Tuning a minibinder against a Fis family transcriptional regulator

A lone tryptophan, on a strand flanked by helices, is the most distinctive residue of this site on a Fis family transcriptional regulator from Gammaproteobacteria. The structures and binding effects below are all model predictions, and none is an experimental finding.

Target sequence: MKKTHKKIDNQLRQALTNACEEIKDNIEEFAWLTHQVNFEQFPQSLRVSCYFSNSSSLLDATNSGTCAAIGQIIKVHLSKIAITKFDDSKQITFNSED

Starting binder, 92 residues: MDLSLEDLGNYSSGFYAAKDFYIAFTFSEEELKEAKRESLDDYLNELFEKAENGEFEEDDDLYIYPADLSPEQREKRLRRILKEIEELIENQ

Backbone model:
Amino acid sequence: MKKTHKKIDNQLRQALTNACEEIKDNIEEFAWLTHQVNFEQFPQSLRVSCYFSNSSSLLDATNSGTCAAIGQIIKVHLSKIAITKFDDSKQITFNSED
Amino acid sequence: MDLSLEDLGNYSSGFYAAKDFYIAFTFSEEELKEAKRESLDDYLNELFEKAENGEFEEDDDLYIYPADLSPEQREKRLRRILKEIEELIENQ
Repeated sequence: MKKTHKKIDNQLRQALTNACEEIKDNIEEFAWLTHQVNFEQFPQSLRVSCYFSNSSSLLDATNSGTCAAIGQIIKVHLSKIAITKFDDSKQITFNSED
Repeated sequence: MDLSLEDLGNYSSGFYAAKDFYIAFTFSEEELKEAKRESLDDYLNELFEKAENGEFEEDDDLYIYPADLSPEQREKRLRRILKEIEELIENQ
């Protein structure tokens, strides 16, 4: 990995760690998230997958606006590391473990 | 997985479970070349073992918590990360 990609990767990991902690503090049914990125097409290749423990929790979060709130939390934390071209409607998915 | 080592060198993934632990994987070309293994699974399992033993430094390519996932849960989530990276490559 190029040194510039490693720096961005470290910043991204810290930002998503902080986002995840904020989400868990406010949204009990949230379980975990993942990200994937290809640094040759950054930041549009960045994908964040959020998981709820079961389909019922996912449906409730979708209908209550909780998923939108999660997306906003992630977007704010990414903006703190200068990732401002992140489209949460296209680059975040919400899933269930079941 | 049928990804080349060069393709993996451009990808990064991470798993985040707040409150307890975080796992991040970074696929550096140097780490993959050093492993010299035909199986990516073996390489990732070695990274997990290093993290469980506290052998990673703060600025390493991999940051892992250990304690609250069973080996089976870790393997399942590792497999999902690999699948998501593979899908990212295919959808470019």

Each round edited the binder and compared the result with the incumbent, the best design up to then.

Round 1 tried F15→A + L62→I + R77→M, in the first strand, third strand and third helix. The starting design could not be placed reliably on the target, so the old residues had no assignable contacts. The variant was annotated as affinity-enhancing in the prediction and became the incumbent. A15 grazed target L33 and T34, M77 lay against the tryptophan, target W32, and I62 made no lasting contact. Methionine plausibly suited the indole face, though no edit was isolated.

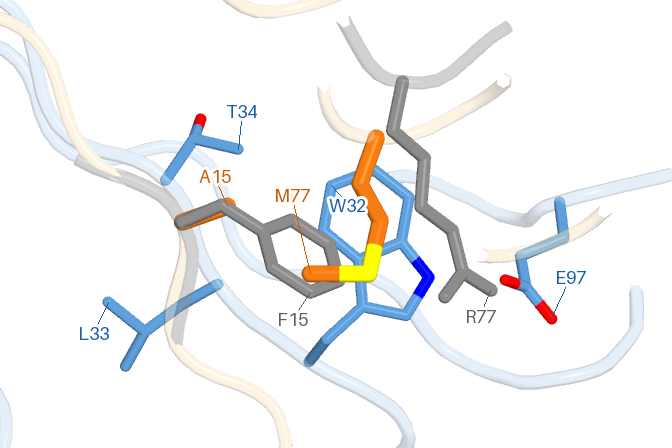
F15→A and R77→M near target W32, L33 and T34, with old side chains gray, new ones orange and target residues blue. The close-ups each come from a single predicted structure, whose polar contacts are dashed; a bond that most other predictions lack is treated as absent in the text.

Round 2 was N10→E + A18→G + R80→V. N10 had paired backbones with target F39 and hydrogen-bonded to target E40, A18 had brushed target C20 and K24, and R80 had leaned on target W32 and Y51, hydrogen-bonding to the latter. The predicted outcome was a gain of affinity, and all three stayed. E10 kept the pairing and hydrogen-bonded to target H5, while G18 lightly met the target helix. V80 still covered both aromatics, perhaps suiting them better than a long charged chain, although binder E84 lost a hydrogen bond to target Y51.

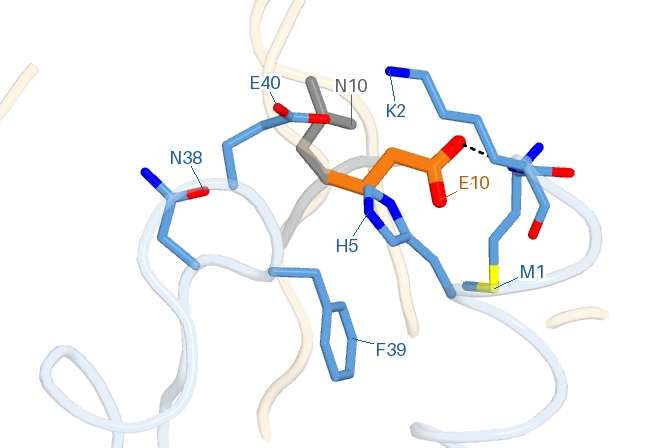
N10→E beside target H5, F39 and E40.

Round 3 changed S13→V in the first strand, where serine had hydrogen-bonded to the backbone of target H35. What this did, basically, was boost predicted binding, so it was kept. V13 rested against target Q36, and binder A24 came off target R13. Beta-branched valine favors strands, which may have outweighed the lost hydrogen bond.

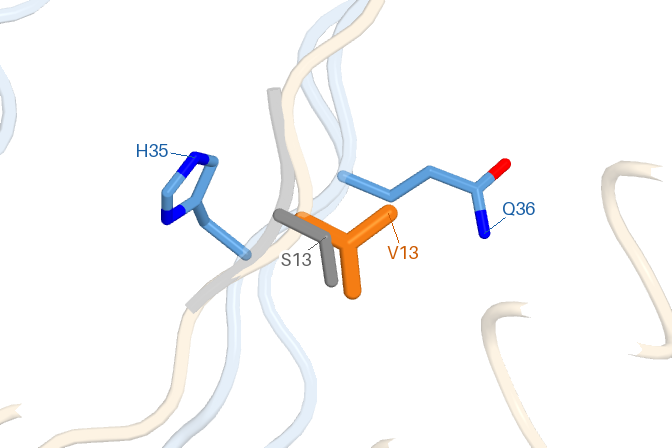
S13→V next to target H35 and Q36.

Round 4 brought E29→Q + K50→I, in the first and second helices, neither in lasting contact with the target. In the computational screen, the pair was predicted to strengthen binding and was carried forward. The new residues also stayed off the target, so contacts do not explain the gain.

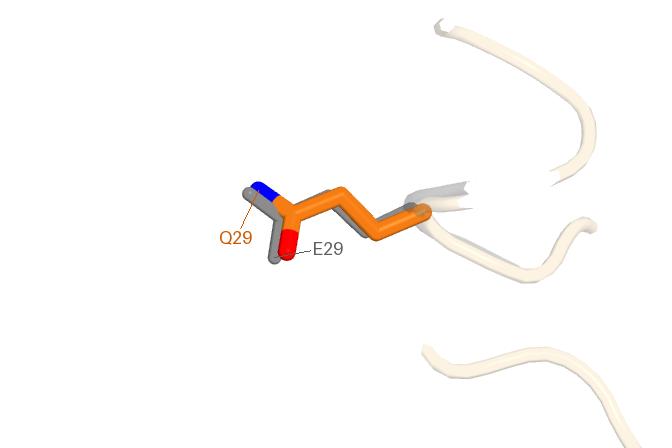
E29→Q, with no target residue near enough to draw.

Round 5 tested Y16→F + L88→M. Y16 had nestled among target R13, L16, T17, C20, L33 and H35, pairing backbones with L33 and hydrogen-bonding to H35, while L88 had skimmed target Q36. The pair seemed inconsequential for predicted binding, and the incumbent stood. M88 lost touch, and F16 kept the packing and pairing, but both it and binder S12 lacked their hydrogen bonds to target H35. The ring apparently mattered more than its hydroxyl.

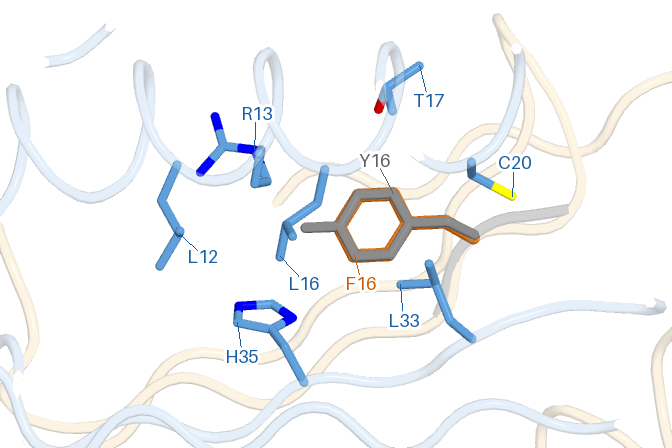
Y16→F among target R13, L16, T17, C20, L33 and H35.

Round 6 combined K19→H + V80→M. Loop residue K19 had lain against target E21, and V80 against target W32 and Y51. The model marked the variant as affinity-lowering. Both new residues kept those partners, and binder E84 and E87 even gained hydrogen bonds to target Q36. Losing a positive charge beside a glutamate, or crowding the aromatics, could have been responsible.

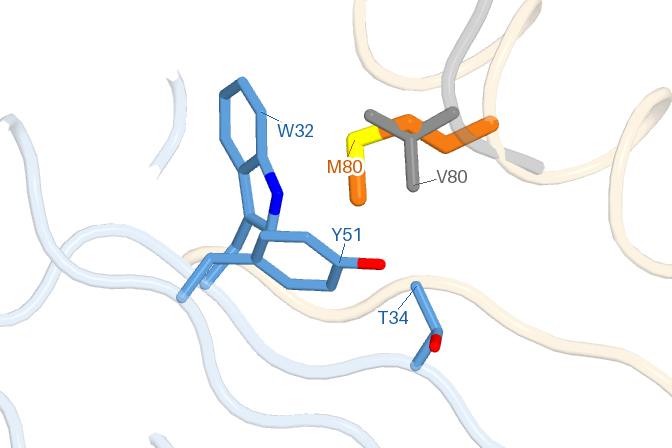
V80→M beside target W32, T34 and Y51.

Round 7 made E10→L + T26→D. E10 had paired with the target F39 backbone, close to the like charge of target E40, and T26, in the second strand, had touched target M1. The prediction came back as a loss of affinity. L10 kept the pairing and contacted target H5 and F39. D26 formed a salt bridge with target R13 but also approached target D9, where repulsion may have offset the benefit.

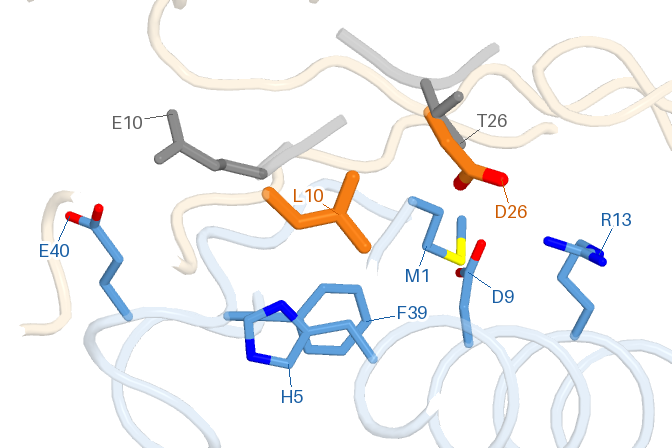
E10→L and T26→D near target H5, D9, R13 and F39.

Round 8 took L5→E + Y63→W + V80→P. L5 had brushed target M1 and K2, Y63 had brushed target D9 and R13, and V80 had covered target W32 and Y51. Together they reduced modelled binding. E5 lost contact, W63 settled on target R13, and P80 held target W32 but not Y51. Proline lacks the amide hydrogen a helix needs, making it a reasonable suspect.

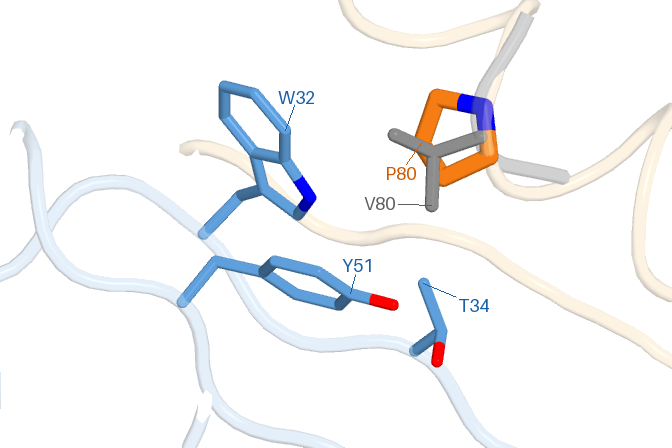
V80→P near target W32, T34 and Y51.

Round 9 was E84→Q alone. In the incumbent, this third-helix glutamate had rested on target T34 and hydrogen-bonded to both T34 and Y51. The screen predicted weaker binding. Q84 kept the bond to target T34 and leaned on target Q36, but lost Y51. A carboxylate was probably the better acceptor for that pair of hydroxyls.

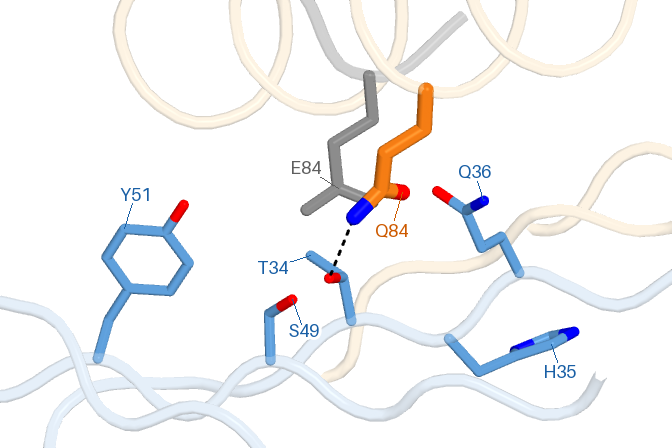
E84→Q among target T34, Q36 and Y51.

Round 10 tried E58→A, in a loop position with no persistent target contact. It appeared to make no real difference to computed binding and was not adopted. A58 just reached target R13 and binder E10 gained contact with target F39, both evidently minor changes.

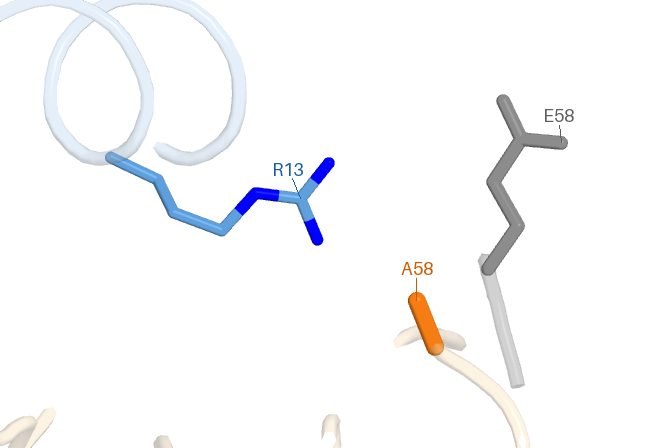
E58→A near target R13.

Round 11 introduced L5→F + E6→W + Y16→L. The first two had grazed the target's N-terminus, while Y16 had filled its niche between the target's helix and strand. The variant was annotated as strongly affinity-lowering by the model. The binder took a different pose, with none of the new residues in stable contact. Removing the ring at 16 was a likely cause, though the bulkier loop could have contributed.

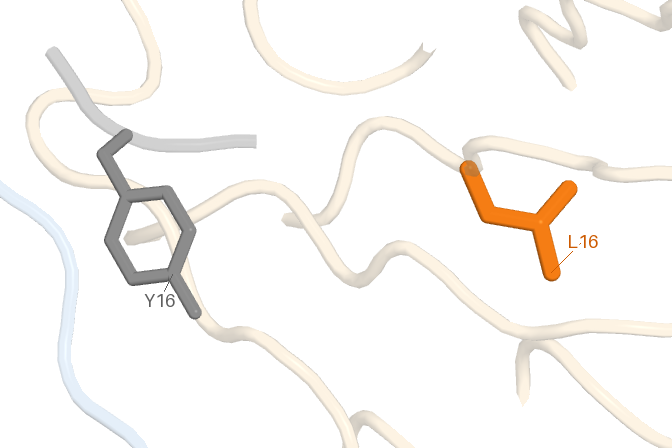
Y16→L, with the old binder laid onto the new pose and no target residue close enough to draw.

Round 12 paired E10→Y + Y22→F. E10 had made its backbone bond to target F39, and Y22, in the second strand, had both packed against and hydrogen-bonded to target R13. The predicted result was lower affinity. Y10 kept the backbone bond and touched target M1 and F39, while F22 retained only the packing. The missing hydroxyl may have cost something, though this was also another hydrophobic replacement of E10 that failed to help.

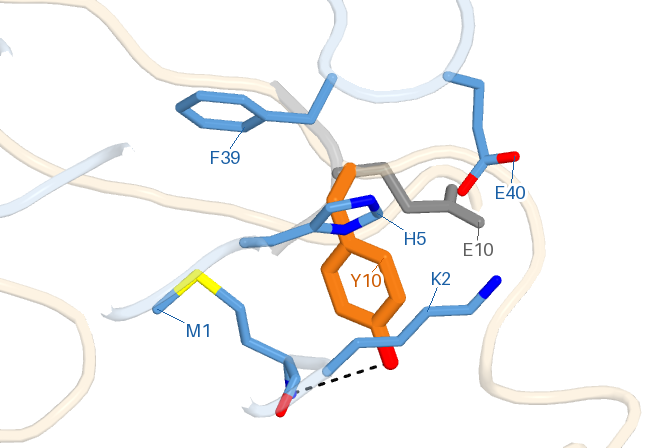
E10→Y near target M1, H5, F39 and E40.

Round 13 edited the loop before the first strand with L8→Y + G9→S. L8 had paired backbones with target M1 and touched M1 and K6, and G9 had skimmed M1. What the pair did was raise predicted binding, making a new incumbent. Y8 lay against target K2, and S9 lightly met target N38 and E40. A ring suits a lysine's aliphatic stem, and serine may have stiffened the loop, but their effects were not separated.

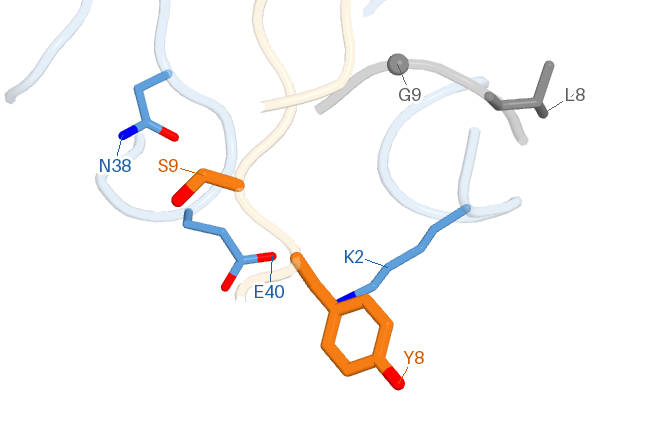
L8→Y and G9→S near target K2, N38 and E40, with the old binder laid onto the new pose.

Round 14 applied Y11→W + A15→W + Y16→D, all in the first strand. Y11 had rested on target N38, A15 had grazed target L33 and T34, and Y16 had occupied its niche. In the screen, binding was predicted to weaken greatly. No reliable placement remained. Putting a charge in a largely hydrophobic niche while adding bulk along the strand probably disrupted the pairing.

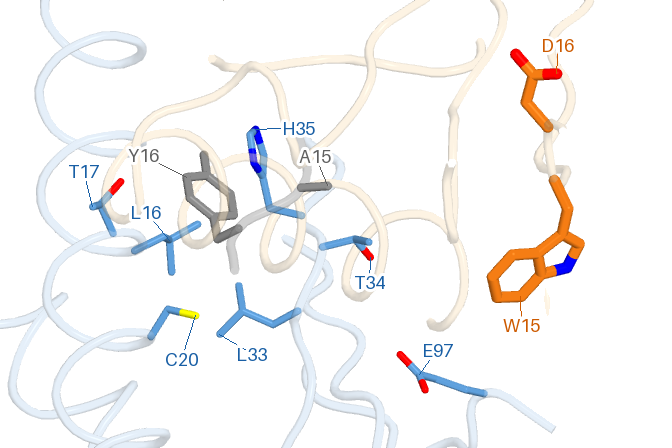
Y16→D and A15→W near target L16, L33, T34 and H35, with the variant laid onto the earlier design's pose.

Round 15 used Y11→F + G14→L. Y11 had touched target N38, and G14 had hydrogen-bonded through its backbone to target H35. The pair looked highly unfavorable to modelled binding. F11 stayed on target N38, and L14 kept the backbone pairing while pressing on H35. Binder S12 lost its bond to target D9, and binder Y63 left target R13. The leucine may have wedged the surfaces apart, though Y11→F could not be cleared.

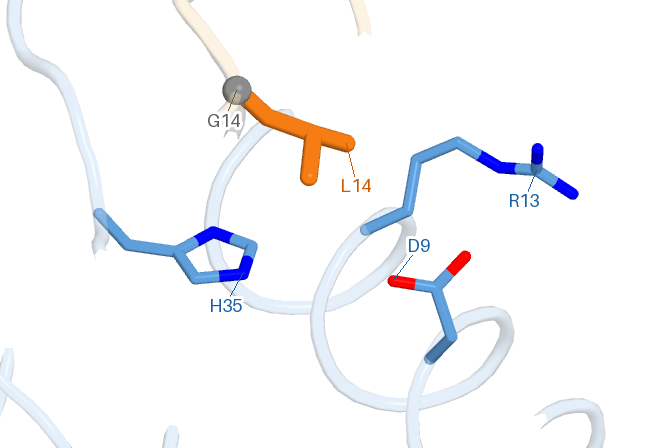
G14→L beside target D9, R13 and H35.

Round 16 tested Y16→W alone, replacing the ring that had sat in the niche and hydrogen-bonded to target H35. The prediction classed it as affinity-lowering. W16 touched the same residues but hydrogen-bonded to target T17 instead. Binder S12 lost its bond to target D9 and binder E84 its packing against target T34, suggesting that the indole was too large and shifted the interface.

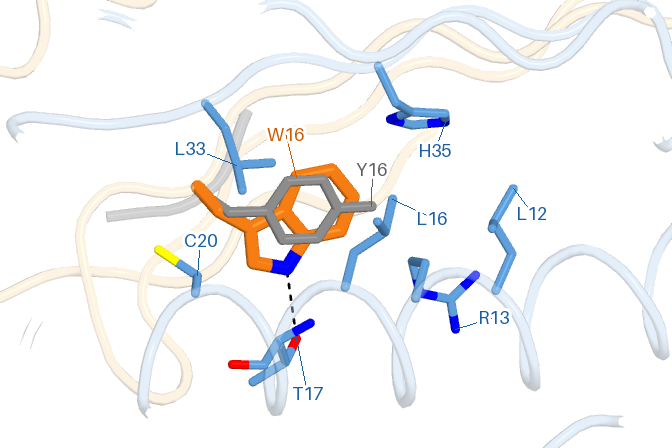
Y16→W among target R13, L16, T17, C20, L33 and H35.

Round 17 was Y22→W + M77→L. Y22 had held target R13 by packing and a hydrogen bond, and M77 had lain on target W32. The computed outcome was a large loss of affinity. W22 touched target R13 and T17 without the hydrogen bond, L77 stayed on target W32, and binder D60 gained a salt bridge to target K6. As with F22, the hydroxyl was gone, but the contacts hardly explain so large a drop.

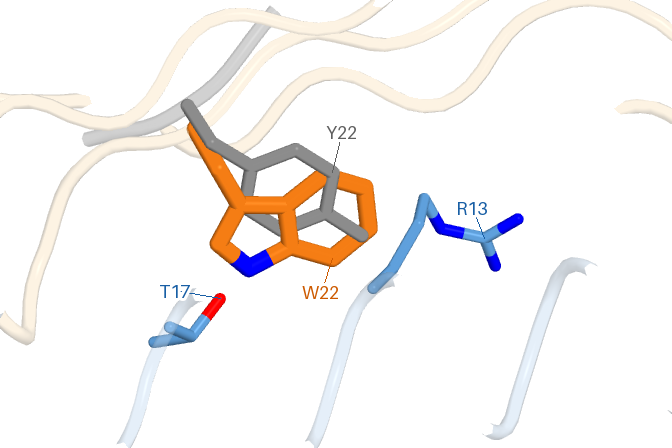
Y22→W next to target R13 and T17.

Round 18 made S12→N + K19→E. S12 had hydrogen-bonded to target D9 and H35, paired backbones with target V37 and touched target F39, while K19 had lain against target E21. Basically, the edits cut predicted binding. N12 lost the bond to target D9, and E19 kept only faint contact with target E21, as like charges might. Binder D60 again bridged to target K6 without rescuing the variant.

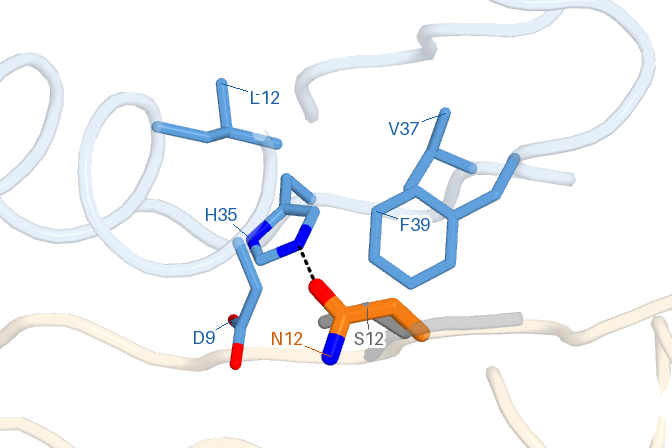
S12→N among target D9, H35, V37 and F39.

Round 19 combined Y11→F + A15→Q + L88→Y. These had respectively touched target N38, grazed target L33 and T34, and skimmed target Q36. The screen predicted much weaker binding. F11 moved to target Q36 and V37, Q15 pressed on target W32 and T34, and Y88 hydrogen-bonded to target N38. Binder V13 lost target Q36, and binder K76 its packing against target E97. Bulk at 15 may have displaced things, but Y11→F had now appeared in two large losses.

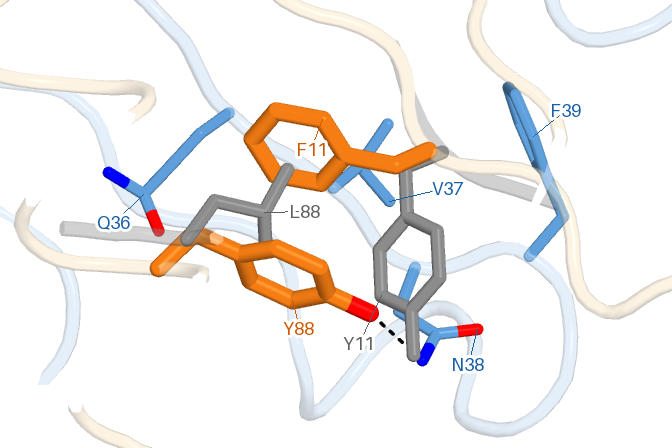
Y11→F and L88→Y near target Q36, V37 and N38.

The best design was the round 13 incumbent, carrying the edits of rounds 1 through 4 and 13. It had a confidently modelled interface and far better predicted binding than the start.

Its sequence: MDLSLEDYSEYSVGAYAGKDFYIAFTFSQEELKEAKRESLDDYLNELFEIAENGEFEEDDDIYIYPADLSPEQREKMLRVILKEIEELIENQ

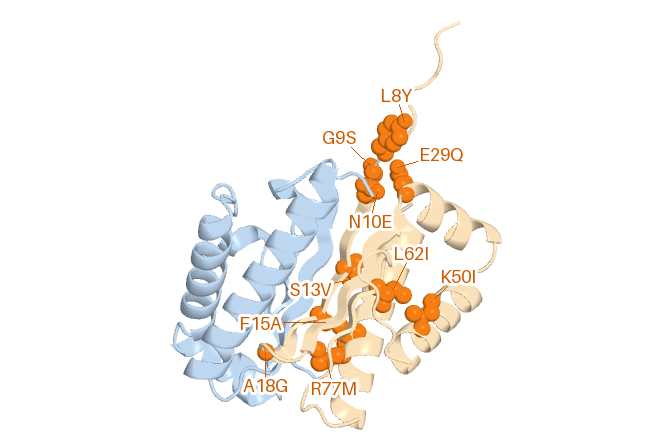
The final complex, target pale blue and binder pale orange, with side chains that differ from the start as orange spheres.

The predictions favored a binder strand that paired with target L33, H35, V37 and F39 through binder positions 16, 14, 12 and 10. They favored tyrosine or phenylalanine at 16, small residues at 12, 14 and 15, valine at 13 and, less certainly, glutamate at 10 and tyrosine at 8 and 11. Around the strand, the preferred design offered binder Y22 to target R13 and binder K19 to target E21. Its third helix covered target W32 with M77 and V80, met target T34 with I81 and E84, and salt-bridged K76 to target E97.

The predictions argued most clearly against tryptophan at 16 and glutamine at 84, each tested alone. Combined edits also warned against losing the ring at 16, crowding 14 or 15, dropping the hydroxyl at 11 or 22, putting proline in the helix, and placing acids beside target D9 or E21.